Design review of a minibinder against the DNA polymerase V autoproteolytic subunit

A site made of strand, helix and loop poses a mixed chemical problem: a binder has to cover nonpolar side chains while replacing the hydrogen bonds that nearby polar groups make with water. Here the site belongs to the autoproteolytic subunit of translesion error-prone DNA polymerase V from Alphaproteobacteria. All structures and binding outcomes below are computed predictions, and none has been measured.

Target sequence: MNKNDGDIEGGLTPIPYLLSRISAGFPSPADDYIENNLSLSELLIRNHLSTFLMKTSGDSMIDVGINDGDILVVDRSIEAKNRDIVIAILEGNLTVKRLLFKTNGLVVLKSENTAYKDIKIPESTDLEIWGVVTSVIHQFIK

The starting minibinder, with 63 residues and four strands: SLALLRRQRRRRRYPDGTIVTVDTEIYQNTDDPRELFVIITIRIEADGEVQEFEQRYFIILLN

Co-folded model of the target and the binder:
């Protein structure tokens, strides 16, 4: 797939820790101490059992502030609604897109970057939404 | 401009004498309340040495 053919990949890499702690991304020894920082978890995570962190790559969503290397907070318990930013499963891959329900009943997965084409979902295709993106974390390393 | 939304400090002493202080400051952009800026300062005192790390995050609340 390429950018000009309706790119269906958002360049996502799941971060393999479960259950709702925001990693600072700082090397040991700081990581152990951050796991006790409840303020950030309380702010970002409403349901720890259904919330996952995913690292993005690429630039398909730059117009909404999602940049290469950012961490997405994804809640799998939320029912996706019109205009939500979602993780969709496309051709066996997880991708980040904006979900649009059009007035004519058409479902569109939109990249928030004008260099990418929208992906129109045919009526014969079951769209699978893996989760709803509730926040974006950009880490600055000092 | 940024307004302080929340601040938390935690300090822990370990059996080997190590002291770790974690100070978390969360600021909100008053012009766009979906935007947060987070500073986490970690101070480690061990073996007569002090190391200090700072982690900064920009967070956009969506949906």
């Amino acid at each position: 797939m390429n950018k000009n053919d309706g790119d269906i990949e958002g360049g996502l890499t799941p971060i393999p820790y479960l259950l709702s702690r925001i990693s600072a991304g700082f090397p040991s020894p700081a990581d152990d101490y951050i796991e006790n920082n409840l303020s950030l978890s309380e702010l970002l995570i409403r349901n720890h059992l259904s919330t996952f962190l995913m690292k993005t790559s690429g630039d398909s969503m730059i117009d909404v502030g999602i940049n290469d290397g950012d961490i997405l907070v994804v809640d799998r318990s939320i029912e996706a609604k019109n205009r939500d930013i979602v993780i969709a499963i496309l051709e066996g891959n997880l991708t980040v897109k904006r979900l649009l329900f059009k007035t004519n009943g058409l479902v569109v997965l939109k990249s928030e970057n004008t260099a990418y084409k929208d992906i129109k979902i045919p009526e014969s295709t079951d769209l699978e939404i893996w989760g709803v993106v509730t926040s974006v974390i950009h880490q600055f390393i000092k | 401009s940024l307004a302080l939304l929340r601040r938390q400090r935690r300090r822990r002493r370990y059996p080997d004498g190590t002291i770790v202080t974690v100070d978390t400051e969360i600021y909100q952009n008053t012009d766009d309340p979906r935007e947060l800026f987070v500073i986490i300062t970690i101070r480690i005192e061990a073996d007569g040495e002090v190391q200090e790390f700072e982690q900064r995050y920009f967070i956009i609340l969506l949906n």

Residues belong to the binder unless marked as the target's. Each mutant is made from, and compared with, the working design, meaning the best so far.

With R6E/V22A, predicted binding is reduced. R6 in the first strand forms a salt bridge with target E42, whereas glutamate carries the same charge as that partner and finds no lasting contact. Position 22 in the second strand only grazes the target either way. Charge reversal is a plausible cause, but the pose moves and neither swap is tested alone.

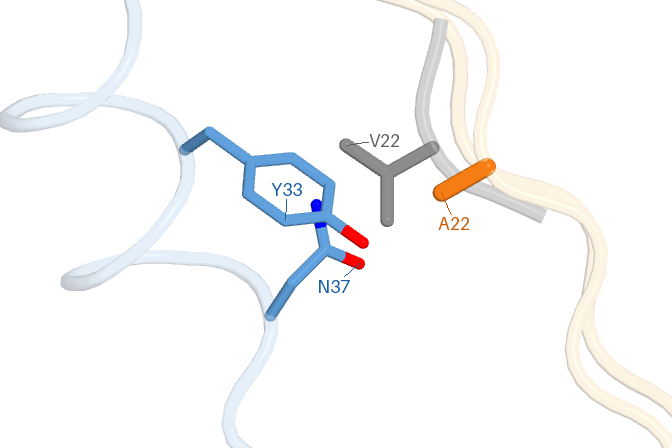
V22A near target Y33 and N37, with the old side chain gray, the new one orange and target residues blue. In every panel, a dashed line is a polar contact in that particular model; a bond that most other predictions lack is treated as absent in the text.

Q55M leaves predicted binding unchanged. This fourth-strand glutamine has no steady partner, and methionine merely brushes target Q139. The binder shifts and I26 meets target L40, to no net benefit.

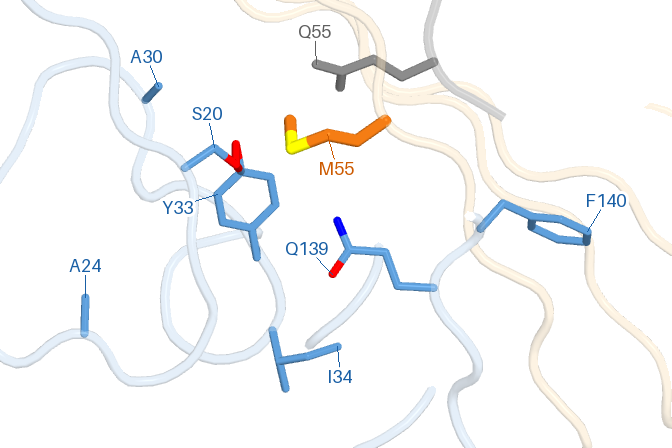
Q55M with target residues including S20, Q139 and F140.

I26V is expected neither to help nor to hurt. The shorter second-strand side chain gives up target S39 but keeps target L43, while V38 gains target L40, perhaps in compensation.

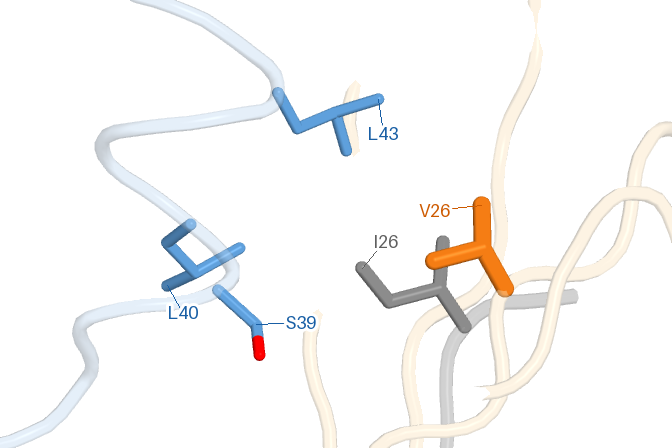
I26V beside target S39, L40 and L43.

Computed binding holds level with Q8T. The first strand loses its hydrogen bond from Q8 to target S39 and the pose adjusts, so that bond appears dispensable.

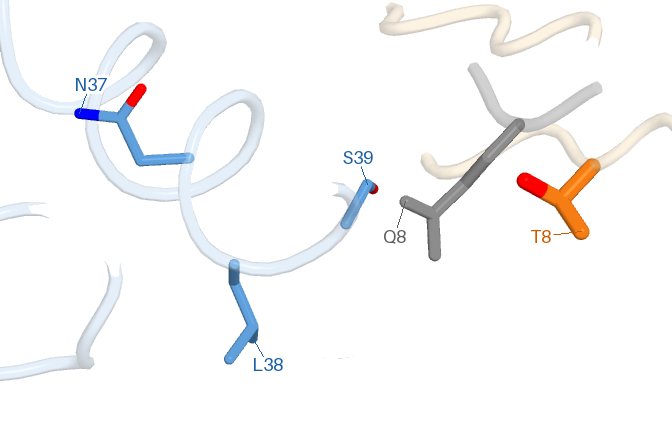
Q8T near target N37, L38 and S39.

L61Y/L62E is predicted to diminish binding greatly. L61 has only glancing contacts, but L62, in the terminal loop, rests against target I85 and V133 through V136 and shares a backbone hydrogen bond with target T134. The mutant cannot be placed reliably, so its contacts are unknown. The cost of pushing a carboxylate into a largely nonpolar patch is a likely explanation, though the tyrosine may contribute.

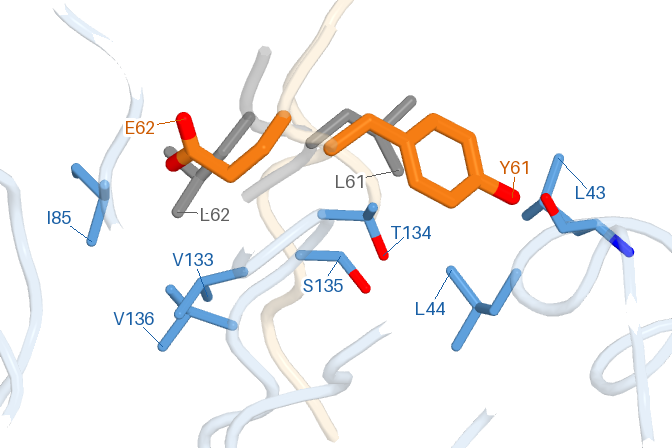
L61Y/L62E laid onto the earlier design's pose, with target residues including L44, I85 and V133 through V136.

R10L makes no difference to predicted binding. The first-strand arginine only skims target N36 and L38, so there seems little to lose, and leucine engages nothing. F37 also leaves target F140 without evident cost.

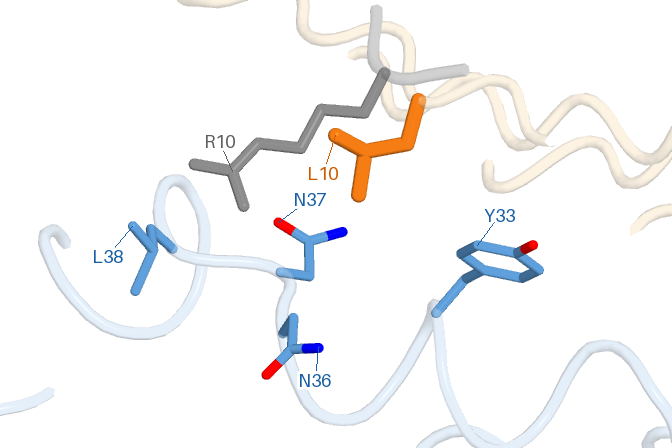
R10L with target Y33, N36, N37 and L38.

For R6S/Y57F, predicted binding is unchanged. Serine trades the salt bridge with target E42 for hydrogen bonds to the backbone of target N36 and L38. Phenylalanine lies against target I137 and Q139 as tyrosine does, suggesting that the ring suffices at this stage. The altered pose adds packing on target L40 and L43 but breaks the bond from Q8 to target S39.

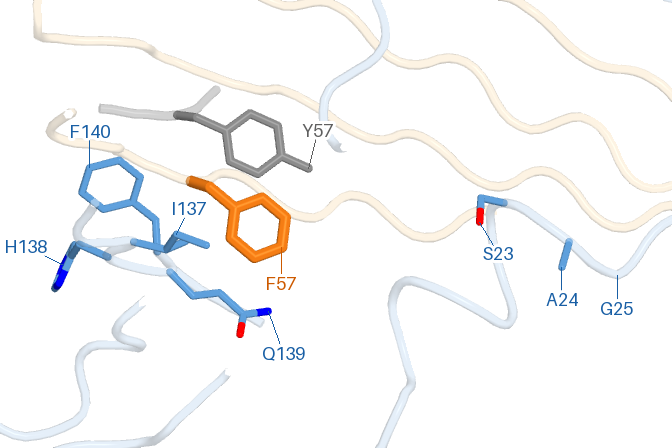
Y57F with target residues including I137, H138 and Q139.

Computed binding goes down with L36V. The third-strand leucine sits against target L43 on a helix, while valine, a carbon shorter, hardly reaches it, and the binder shifts. This single swap suggests that reach matters here as well as hydrophobicity.

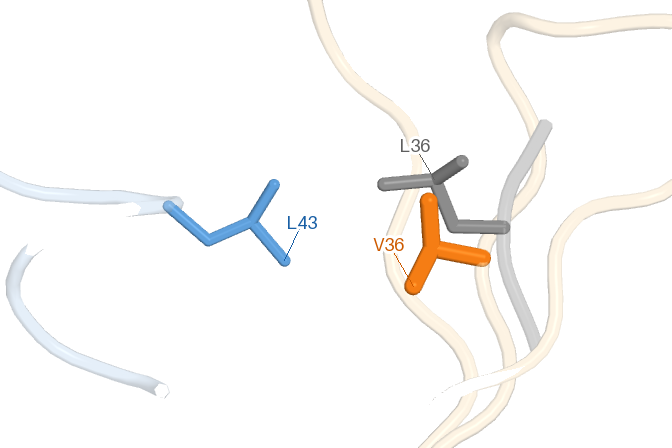
L36V beside target L43.

R12M/I42L is expected to hurt binding. R12 makes only slight contact with target N36, and I42 in the third strand has no regular target partner. The mutant has no trustworthy pose, and the earlier contacts do not explain the loss.

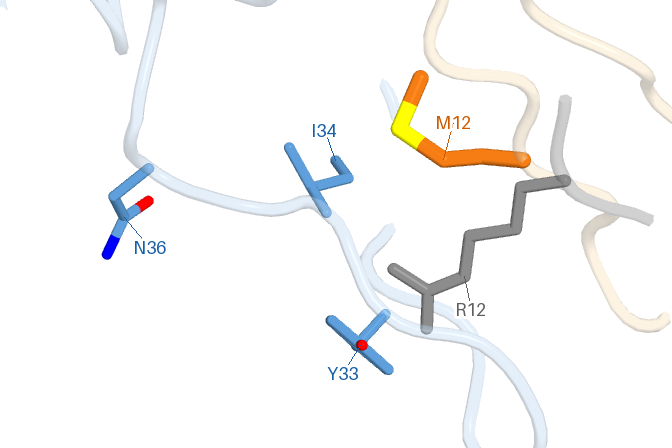
R12M near target Y33, I34 and N36.

With I59T/I60M, the modelled interface deteriorates sharply. In the fourth strand, I59 packs against target L44 and I137, while I60 covers target G65 and pairs its backbone with target V136. The mutant's placement is uncertain. A smaller, polar threonine may weaken the packing, and flexible methionine may support the strand less well, but their effects cannot be separated.

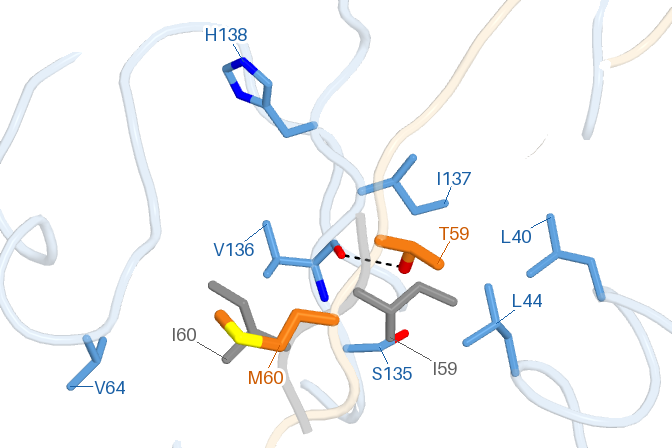
I59T/I60M with target residues including L44, V136 and I137.

L62F/N63Q is predicted to boost binding greatly, and it replaces the starting sequence as the working design. Phenylalanine keeps the leucine's contacts and also reaches target I66. N63 lies against target D84 and bonds to the backbone of target V133; the longer glutamine hydrogen-bonds to target D84, packs against target V132 and T134, and pairs its backbone with that threonine.

The pose changes too, bringing R12 into a salt bridge with target D32, V38 onto target L40 and I60 onto target V136. A better-seated terminus could explain the gain, though neither swap can claim it alone.

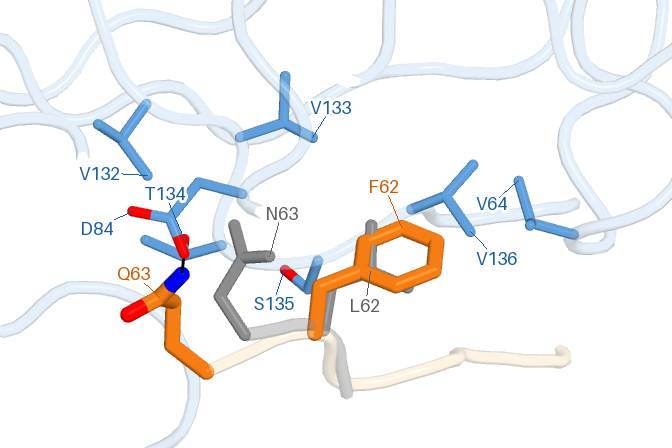
L62F/N63Q with target V64, D84 and V132 through V136.

F53Y/L61Q leaves computed binding where it is. Position 53 loses faint contacts with target R21 and S23, while Q61 settles against target S135. I42 gains target I34, and R12 loses its salt bridge. Both swapped fourth-strand positions seem to tolerate added polarity.

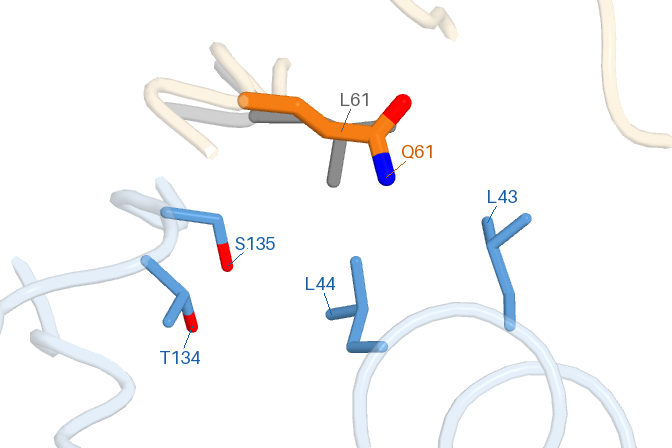
L61Q near target L43, L44, T134 and S135.

The modelled interface improves with V22D/Q55E, and both swaps are carried forward. V22 rests on target N36, but in the new pose aspartate forms a salt bridge with target R21 and both packs against and hydrogen-bonds to target Y17. Q55 only skirts target L19 through R21, whereas glutamate lies against target Y17 and bonds to the backbone of target Y17 and L18.

Carboxylates plausibly suit this helix because it offers a positive charge and hydrogen-bond donors, although each swap's share is unknown. Q8 also gains a bond to target R21 and R6 packs against target L38, while the salt bridge from R12 to target D32 is lost.

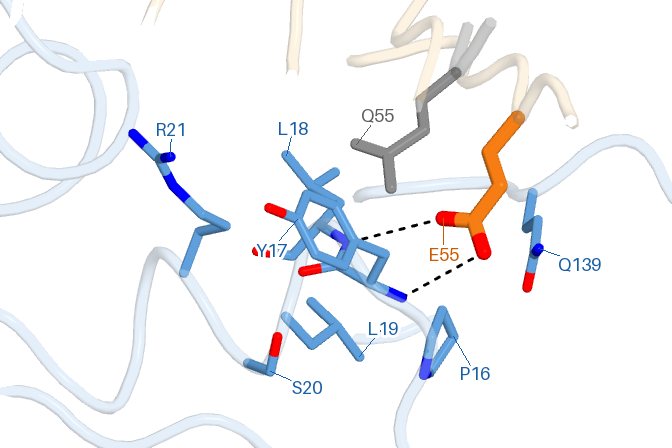
Q55E with target P16 through R21 and Q139.

Computed binding goes up with R6G, which joins the working design. Glycine gives up most of the arginine's contact with target L38, so local packing does not explain the result. Further along, Y14, P15 and V20 gain target P29, A30 and Y17 respectively, while Q8 leaves target S39. Removing a bulky charge or freeing the backbone may let the first strand settle better. The earlier serine and glutamate at this position come with other swaps and a different pose, so they are not direct comparisons.

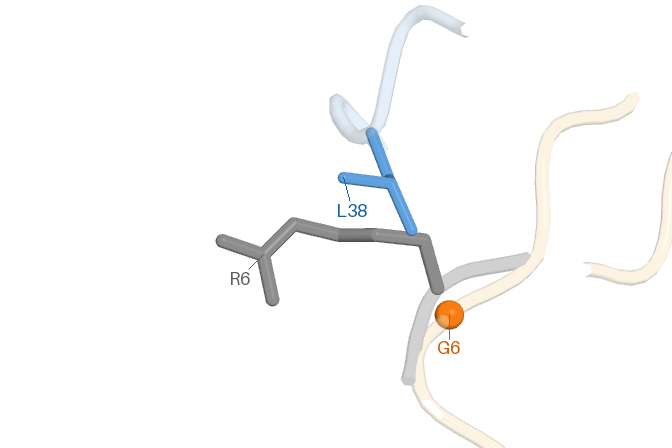
R6G beside target L38.

Predicted binding stays the same with R11I. The backbone hydrogen bond to target Y33 survives and isoleucine adds packing on that residue, but Q63 loses its backbone bond to target T134. The two changes may cancel.

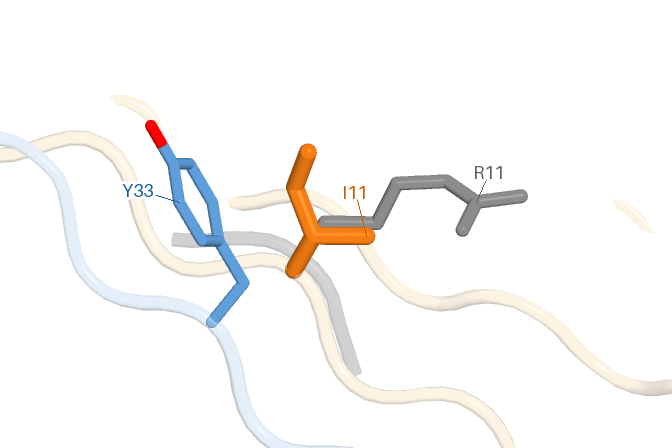
R11I beside target Y33.

R12Q/R13H has no net effect on computed binding. R12 bonds to target Y17 and lies along target P29 and D32; glutamine instead bonds to target D31. Histidine loses the backbone pairing of R13 with target A30 and D31. R10 also loses its salt bridge with target D32, but new contacts from R7 and Q8 to target Y33, E35 and N36 may make up the difference.

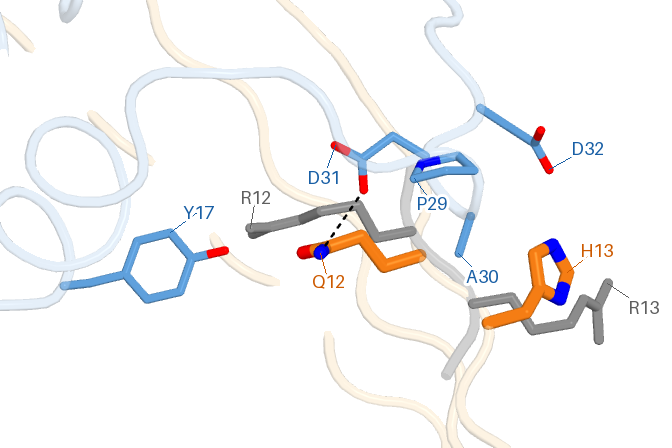
R12Q/R13H with target Y17 and P29 through D32.

With Y14L/F62L, the modelled interface is about as good as before. Position 14 lets go of target S28 and P29, and the first strand rearranges its contacts. Leucine at 62 loses target I66 but retains the rest of the patch and the backbone bond. The aromatic ring thus seems unnecessary in this background, which hints that Q63 matters in the earlier paired gain without proving it.

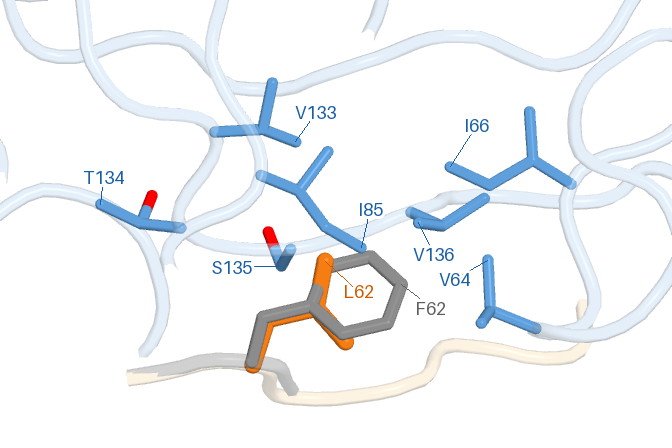
F62L with target V64, I66, I85 and V133 through V136.

Y14L/I60E is predicted to diminish binding. L14 again has no stable partner. Glutamate at 60 keeps the backbone bond to target V136 but loses the isoleucine's packing on target G65 and V136. Since Y14L is tolerated in the previous mutant, I60E is the likelier cause, suggesting that this position needs nonpolar coverage as well as strand pairing.

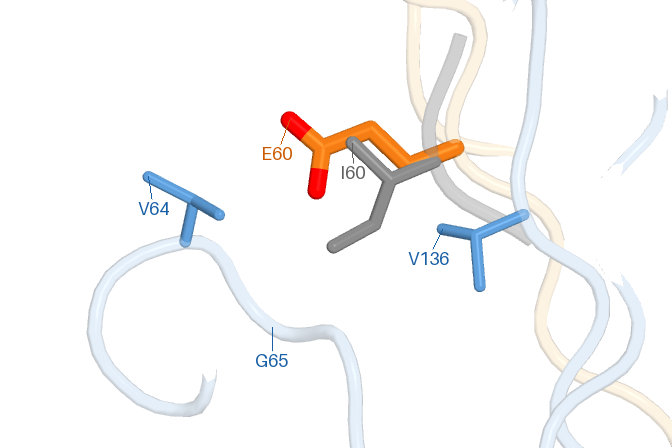
I60E near target V64, G65 and V136.

The best design overall carries R6G/V22D/Q55E/L62F/N63Q. Its predicted binding is greatly improved over the start, and its interface is modelled with confidence.

Final sequence: SLALLGRQRRRRRYPDGTIVTDDTEIYQNTDDPRELFVIITIRIEADGEVQEFEERYFIILFQ

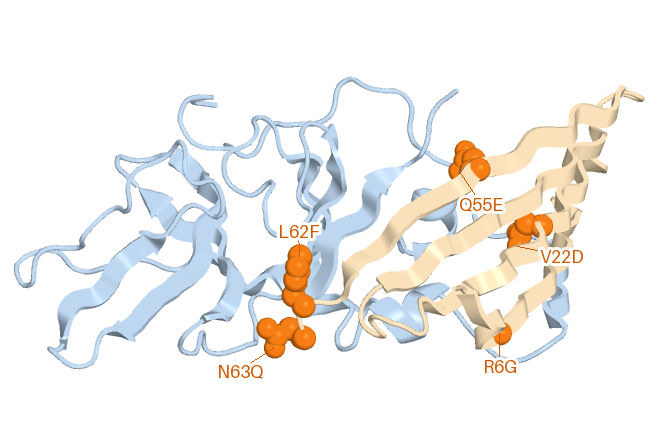
The whole final complex, with the target pale blue, the binder pale orange and side chains that differ from the start as orange spheres.

The predictions favor a binder that pairs with the target's C-terminal strand, using the backbone of R56, F58, I60, F62 and Q63 to run from target F140 back to T134. Nonpolar side chains accompany that pairing: an aromatic ring at 57, isoleucines at 59 and 60, and phenylalanine or leucine at 62, followed by a glutamine that reaches target D84. Over target L43, leucine is preferred to valine at 36, while 26 accepts isoleucine or valine. Acidic residues at 22 and 55 are favored as a pair against target Y17, L18 and R21.

The first strand adds backbone pairing between target A30 and E35. Glycine is favored at 6, and several other side chains in that strand can vary at little predicted cost. The changes to avoid, on these predictions, are shortening L36 and, less certainly because the evidence comes from paired swaps, placing an acid at 60 or 62 or a small polar residue at 59.